We start with a 93-residue minibinder that rests its second and third helices, and the loop between them, against bacterial serine acetyltransferase.

The target: MVMFETLRDDYVRHGRSLTEPAFVSLAVYRYGRWALGLKNPGARWLAGKLYALMKTLILNVTKVWIPPQVRLGRDFHIIHAEGSLSIHPDVVIGDRCGVMHNVTIGTNMGPGAPVIGDDVFIGVNSCVLGPITIGDRVRIGANTAVTTNVPPDSVVIGSPAKIYPSLPIFAAKKKAPAHE

The starting binder: MVLEELIEKIKSLPKEKHEKAYEVFMIAKAYYTMDDPDYLSKKEVAKSLLIALSNVVNDPEIIKEVNDEVDEDDEPLTDEEFKKLGEILKKLL

The predicted pose of the binder on its target:
Amino acid sequence: MVMFETLRDDYVRHGRSLTEPAFVSLAVYRYGRWALGLKNPGARWLAGKLYALMKTLILNVTKVWIPPQVRLGRDFHIIHAEGSLSIHPDVVIGDRCGVMHNVTIGTNMGPGAPVIGDDVFIGVNSCVLGPITIGDRVRIGANTAVTTNVPPDSVVIGSPAKIYPSLPIFAAKKKAPAHE
Amino acid sequence: MVLEELIEKIKSLPKEKHEKAYEVFMIAKAYYTMDDPDYLSKKEVAKSLLIALSNVVNDPEIIKEVNDEVDEDDEPLTDEEFKKLGEILKKLL
Repeated sequence: MVMFETLRDDYVRHGRSLTEPAFVSLAVYRYGRWALGLKNPGARWLAGKLYALMKTLILNVTKVWIPPQVRLGRDFHIIHAEGSLSIHPDVVIGDRCGVMHNVTIGTNMGPGAPVIGDDVFIGVNSCVLGPITIGDRVRIGANTAVTTNVPPDSVVIGSPAKIYPSLPIFAAKKKAPAHE
Repeated sequence: MVLEELIEKIKSLPKEKHEKAYEVFMIAKAYYTMDDPDYLSKKEVAKSLLIALSNVVNDPEIIKEVNDEVDEDDEPLTDEEFKKLGEILKKLL
């Protein structure tokens, strides 16, 4: 995956603003991810130093923490950067996922982090914890703690969390930009 | 008024229908918190919720009244009314 195309998608997804805090947090993550893959030890060391500086600066502004070890797909949407986002390094997230603020994705007092599919949405004040799989096109509502596997095309909400089937009347048609 | 009539009709239904109504509400709630331009707005989710609840009631007069109301009303449910509806449906369980 070419980093410039990914950053362009992120830029467009976050309102085409280079100063949007959510976009900047995500761009720093993408840079850190790229830096981890450098083969030359000297280049990796230098890039790592720049990453550490950029990460420190943006963390003091946004409280969005996406470690560079996270495997994060394209077109990720951080909808509100004014709250926290915390993702464990071992998490895997597919393409076109979105998260509201005050979300935690991590382990559950033991080994194993979530594997999250494509087109997943995670609502405000929610957490996804433990060695679980979240299927494609899952919607996790607000204030929901998810600690069990979730099949594709599901809605998860409530305390305790309950899994419901997705209903077409709520799964609105998405209109891609016609002129892109 | 249409909302109050819909609620009263739901209250008169058997318990299994109360569970279905609450299930429909919980599904809608998951979408309601989204305000992404690529997804349904809160207003559109609220309209879809009222239509879905009228179908749980399955009364042709109620279905027509709800569809007419959501077509004419710019905001069929406020955030407060949405919350209260959930509380009412939960109490029926």

Both helices gather around target Phe170. The second also covers target Ile157 and Tyr164, while the loop reaches target Arg13, Phe121 and Arg139. Every structure and every verdict on binding here is computed, not measured. Residues belong to the binder unless I call them the target's.

Round one makes three mutations: Met34Gln, Tyr39Phe and Ala52Leu. In the loop, Met34 touches target Phe121 and, like Tyr39, target Arg139; Ala52 grazes target Ile169. The predicted effect on affinity is severely detrimental. No reliable pose emerges to explain why, and the starting design remains our template, the best so far.

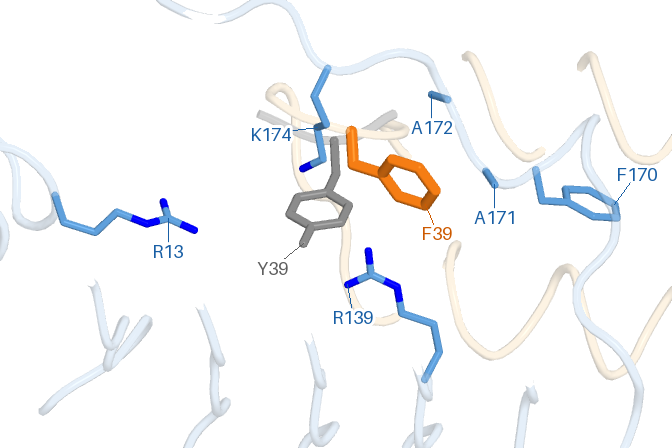
Tyr39Phe overlaid on the earlier pose near target Arg139 and Phe170, with the old side chain gray, the new orange and target residues blue. Dashes in these pictures mark polar contacts in a single prediction; the discussion ignores those that don't recur across predictions.

Round two tries Glu23Asp and Val70Ile. Glu23, on the second helix, lies against target Tyr164; Val70 has no lasting target contact. This variant's predicted affinity rises above the template's, so both mutations stay. Asp23 keeps that contact and adds a salt bridge to target Lys162, perhaps because the shorter side chain positions its charge better.

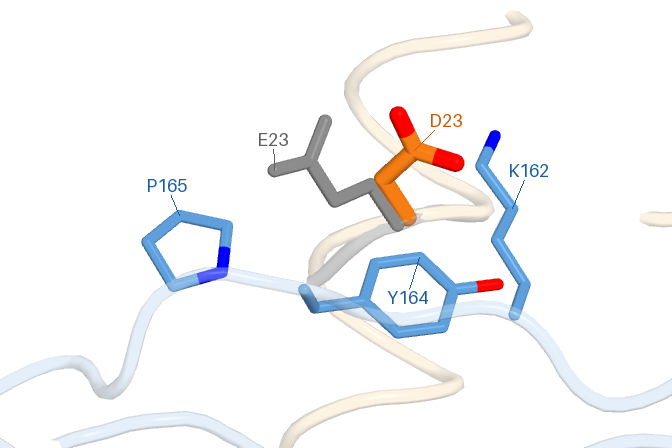
Glu23Asp beside target Lys162 and Tyr164.

Round three brings Val2Thr, near the amino terminus, and Asn55Asp, on the third helix. Neither original residue steadily touches the target. Note that the pair is expected to strengthen the complex, and it joins the template. The new residues make no steady contact either, leaving the gain unexplained.

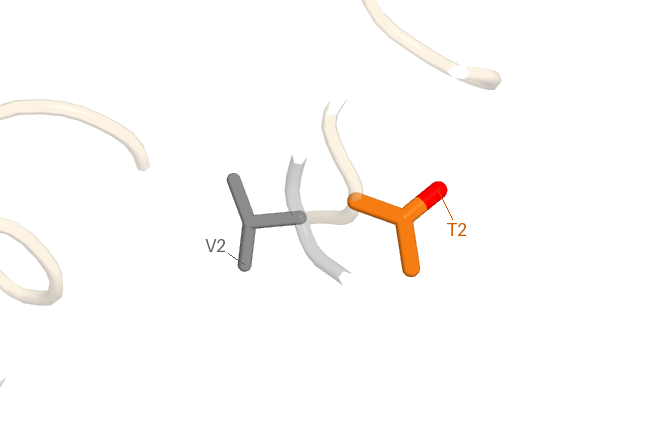
Val2Thr, with no target residue close enough to show.

Round four pairs Ala28Leu with Asp36His. Ala28 sits against target Phe170, while Asp36 touches target Phe121 and forms a salt bridge with target Arg139. The computed effect is very harmful. The binder cannot be placed confidently; crowding at position 28 or the lost charge could be responsible.

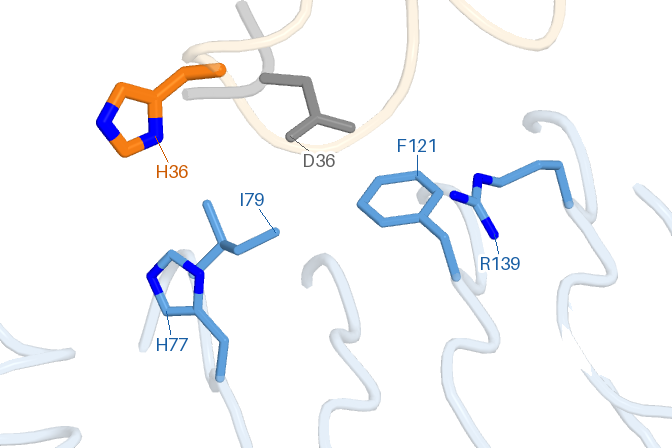
Asp36His near target Phe121 and Arg139.

Round five combines Asp23Glu with Tyr31Leu. Asp23 bridges to target Lys162, and Tyr31 spans target Arg139, Val155, Phe170 and Ala171. Modelled affinity sinks below the template's. The pose shifts, the bridge disappears, and Leu31 reaches only target Arg139 and Val155, suggesting that leucine cannot cover the ring's surface.

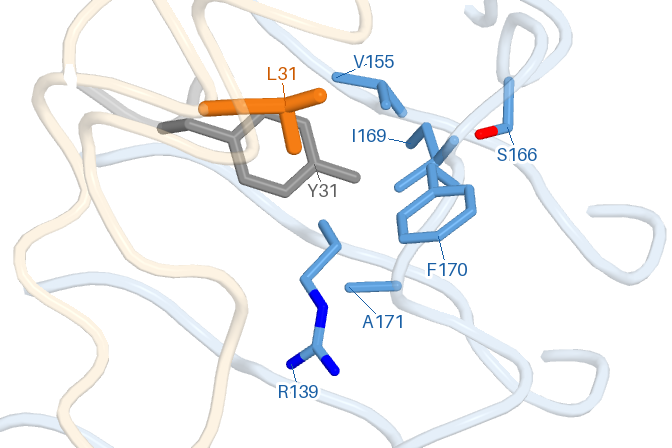
Tyr31Leu among target Arg139, Val155 and Phe170.

Round six introduces Ile27Val, Lys29Ser and Ser41Ala. Ile27 nestles among target Tyr164, Leu167 and Phe170, Lys29 leans on target Ile157, and Ser41 brushes target Lys174. These mutations are expected to weaken the complex. Val27 keeps its partners, but Ser29 scarcely reaches target Ile157 and Ala30 loses it, so thinner packing may be the cost.

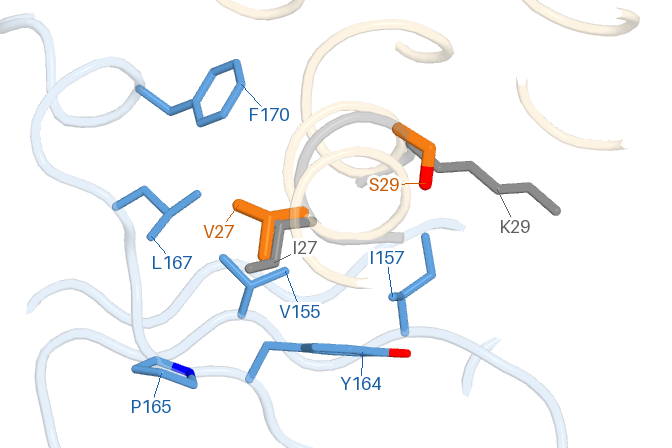
Ile27Val and Lys29Ser facing target Ile157, Tyr164 and Phe170.

Round seven tests Asp23Glu, Lys43Glu and Asp73Asn. Of the old residues, only Asp23 steadily engages the target, at its Lys162 and Tyr164. The predicted effect is strongly detrimental. Glu23 again lacks the bridge, and Glu44 loses its own to target Lys174. Both losses plausibly matter, though we cannot separate the mutations.

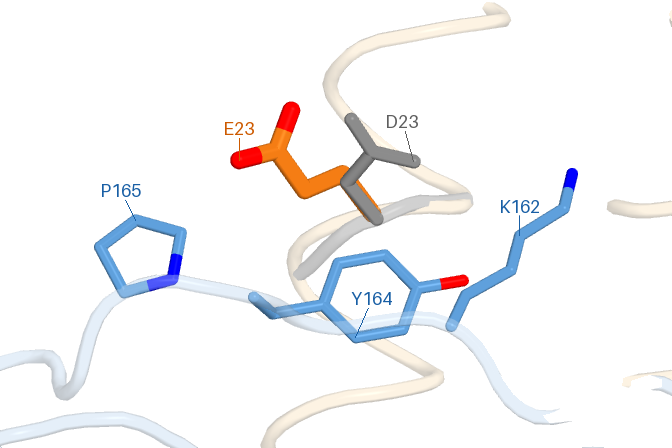
Asp23Glu next to target Lys162 and Tyr164.

Round eight makes Val24Leu, Leu40Gly and Ser48Asn. All three positions touch target Phe170, and Ser48 hydrogen-bonds to the backbone of target Ile169. Predicted affinity stays about level, and we keep the template. Asn48 preserves the hydrogen bond, while positions 24 and 40 loosen their packing. New contacts from Tyr39 to target His77 and Arg139 may compensate.

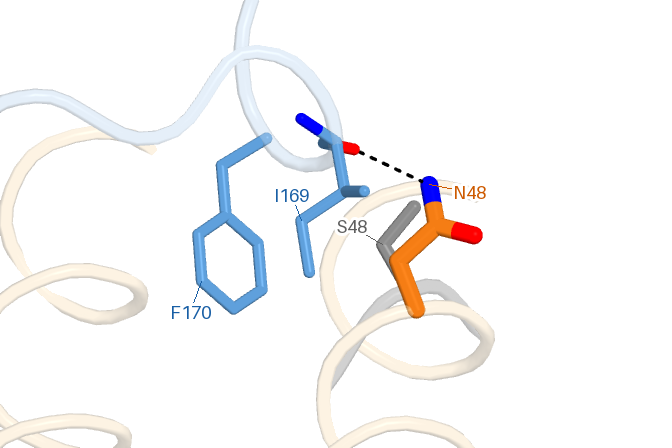
Ser48Asn alongside target Ile169 and Phe170.

Round nine changes the loop with Asp36Lys and Pro37Ile. Asp36 pairs with target Arg139, and Pro37 skims target His77 and Lys174. The complex is expected to weaken greatly. Without a dependable pose, we can only infer that lysine repels the arginine, or that losing proline relaxes the loop.

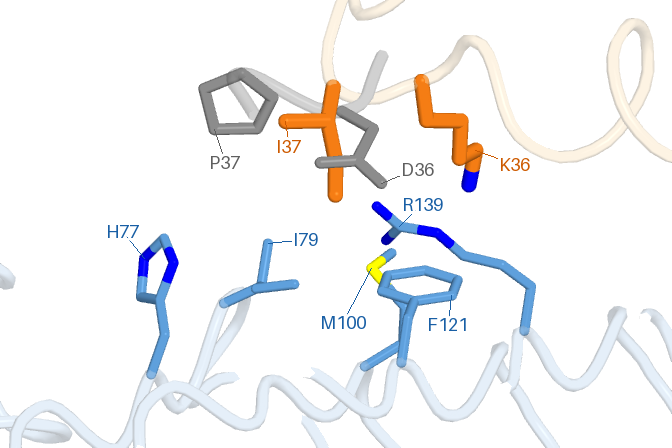
Pro37Ile and Asp36Lys near target His77, Phe121 and Arg139.

Round ten takes Ala30Met with Asp38Glu. Ala30 touches target Ile157, and its backbone hydrogen-bonds to target Arg139. Asp38 bridges to target Arg13 and bonds backbone to backbone with target Lys174. The computed effect on affinity is heavily unfavorable. No convincing pose results; perhaps these close fits cannot accommodate longer side chains.

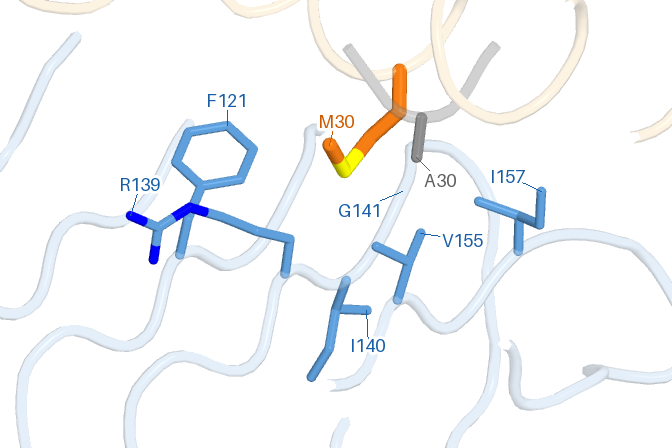
Ala30Met beside target Arg139 and Ile157.

Round eleven offers Met34Asp, Asp73Asn and Leu85Ile. Met34 now rests on target Met100, while the other two lack steady target contacts. Predicted affinity climbs above the template's, and all three carry forward. None of the new residues holds the target, although Ala52 gains contact with target Phe170. The contacts give no clear explanation.

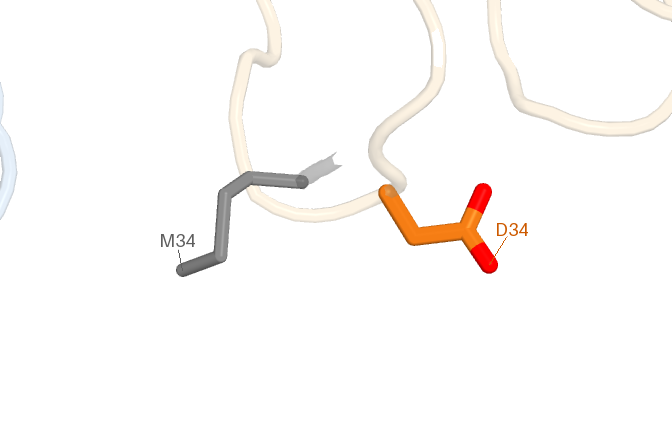
Met34Asp, with the old binder overlaid on the new pose and no target residue near enough to draw.

Round twelve applies Ala28Ile, Lys29Leu and Asp38His. Ala28 meets target Phe170, Lys29 meets target Ile157, and Asp38 links target Arg13, His77 and Lys174. Note that a much weaker complex is expected. The placement is uncertain, but bulk at position 28 and a lost acidic group are again plausible causes.

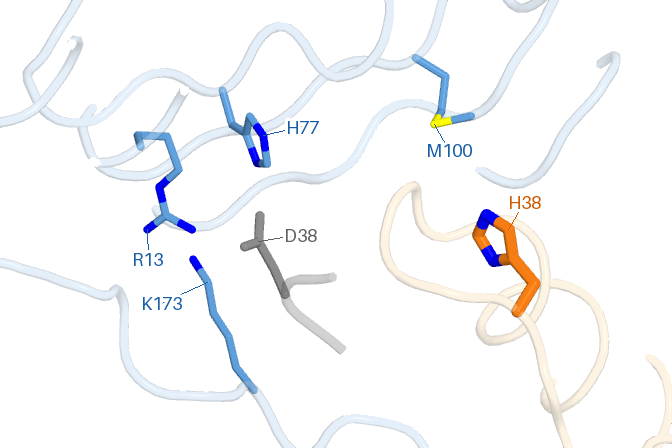
Asp38His overlaid on the earlier pose near target Arg13 and His77.

Round thirteen replaces two tyrosines, through Tyr31Val and Tyr39Glu. Tyr31 covers the patch around target Val155, and Tyr39 touches target Phe121 and Lys173. The predicted effect is detrimental. Val31 loses target Val155 and Ala171, and Glu39 makes only glancing contacts, so the rings probably supply useful packing.

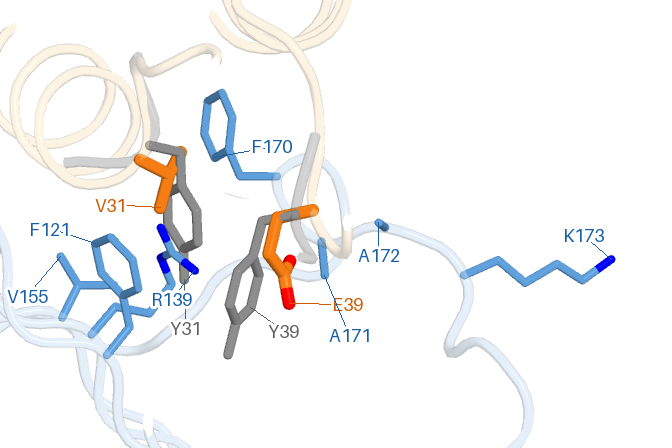
Tyr39Glu and Tyr31Val among target Phe121, Arg139, Val155 and Phe170.

Round fourteen uses Ile27Tyr and Asp36Phe. Ile27 lies between target Tyr164, Leu167 and Phe170, and Asp36 holds target Arg139. Modelled affinity falls far below the template's. There is no trustworthy pose, but tyrosine may overfill its space, and phenylalanine cannot form a salt bridge.

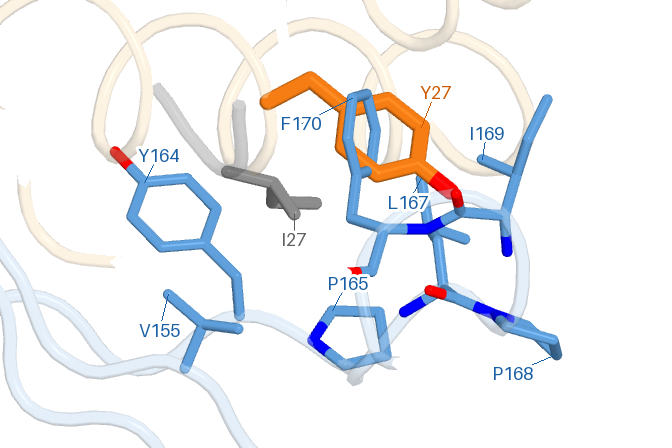
Ile27Tyr overlaid on the earlier pose beside target Tyr164, Leu167 and Phe170.

Round fifteen tries Asp36Tyr and Glu44Asp, where the old residues bridge to target Arg139 and Lys174, respectively. The pair is expected to weaken the complex. Tyr36 settles against target Ile79, and the shorter Asp44 hardly reaches its lysine partner. Losing both bridges likely outweighs the new packing.

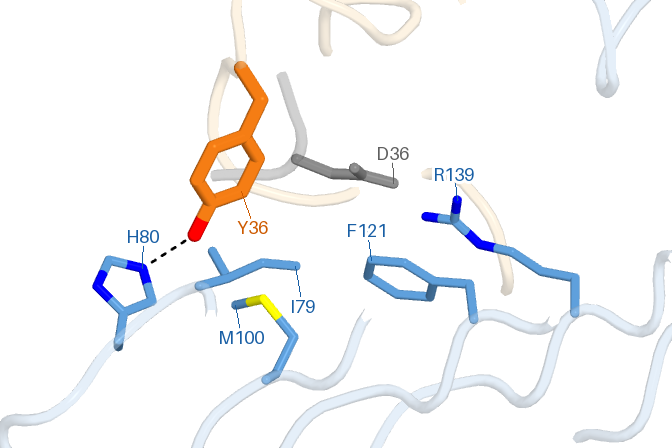
Asp36Tyr near target Ile79, Phe121 and Arg139.

Round sixteen joins Tyr31Val with Ile51Leu. Tyr31 stretches from target Arg139 to Ala171, and Ile51, on the third helix, touches target Ile169. The predicted effect is sharply detrimental. No pose is secure enough to interpret, though the result fits the earlier losses on replacing Tyr31.

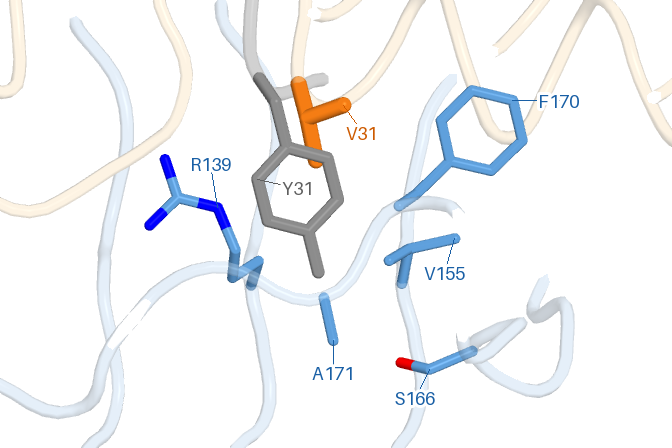
Tyr31Val facing target Arg139, Val155 and Phe170.

The best design is therefore the template from round eleven, predicted to bind far better than the start. It carries Val2Thr, Glu23Asp, Met34Asp, Asn55Asp, Val70Ile, Asp73Asn and Leu85Ile.

Its sequence: MTLEELIEKIKSLPKEKHEKAYDVFMIAKAYYTDDDPDYLSKKEVAKSLLIALSDVVNDPEIIKEVNDEIDENDEPLTDEEFKKIGEILKKLL

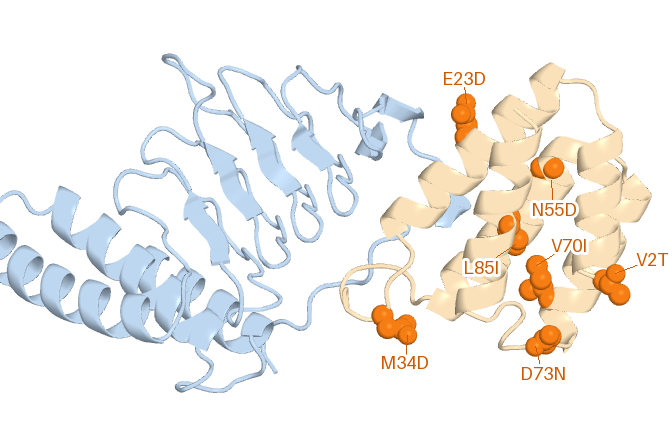
The final complex, with the target pale blue, the binder pale orange and side chains that differ from the start as orange spheres.

So what does this target want? The mutations come in groups, so lessons about single positions are inferences. The predictions favor a snug, mostly hydrophobic surface around target Phe170, built from Val24, Ile27, Ala28, Tyr31, Leu40, Val45, Leu49 and Ala52. They favor small residues at 28 and 30, isoleucine at 27 and a broad aromatic ring at 31. At 48, either serine or asparagine can hydrogen-bond to the backbone of target Ile169.

Around that core, they favor acidic side chains of suitable length: Asp23 for target Lys162, Asp36 for target Arg139, Asp38 for target Arg13 and Glu44 for target Lys174. They argue against enlarging the alanines at 28 and 30, trimming Tyr31, or removing, reversing or resizing those acidic side chains.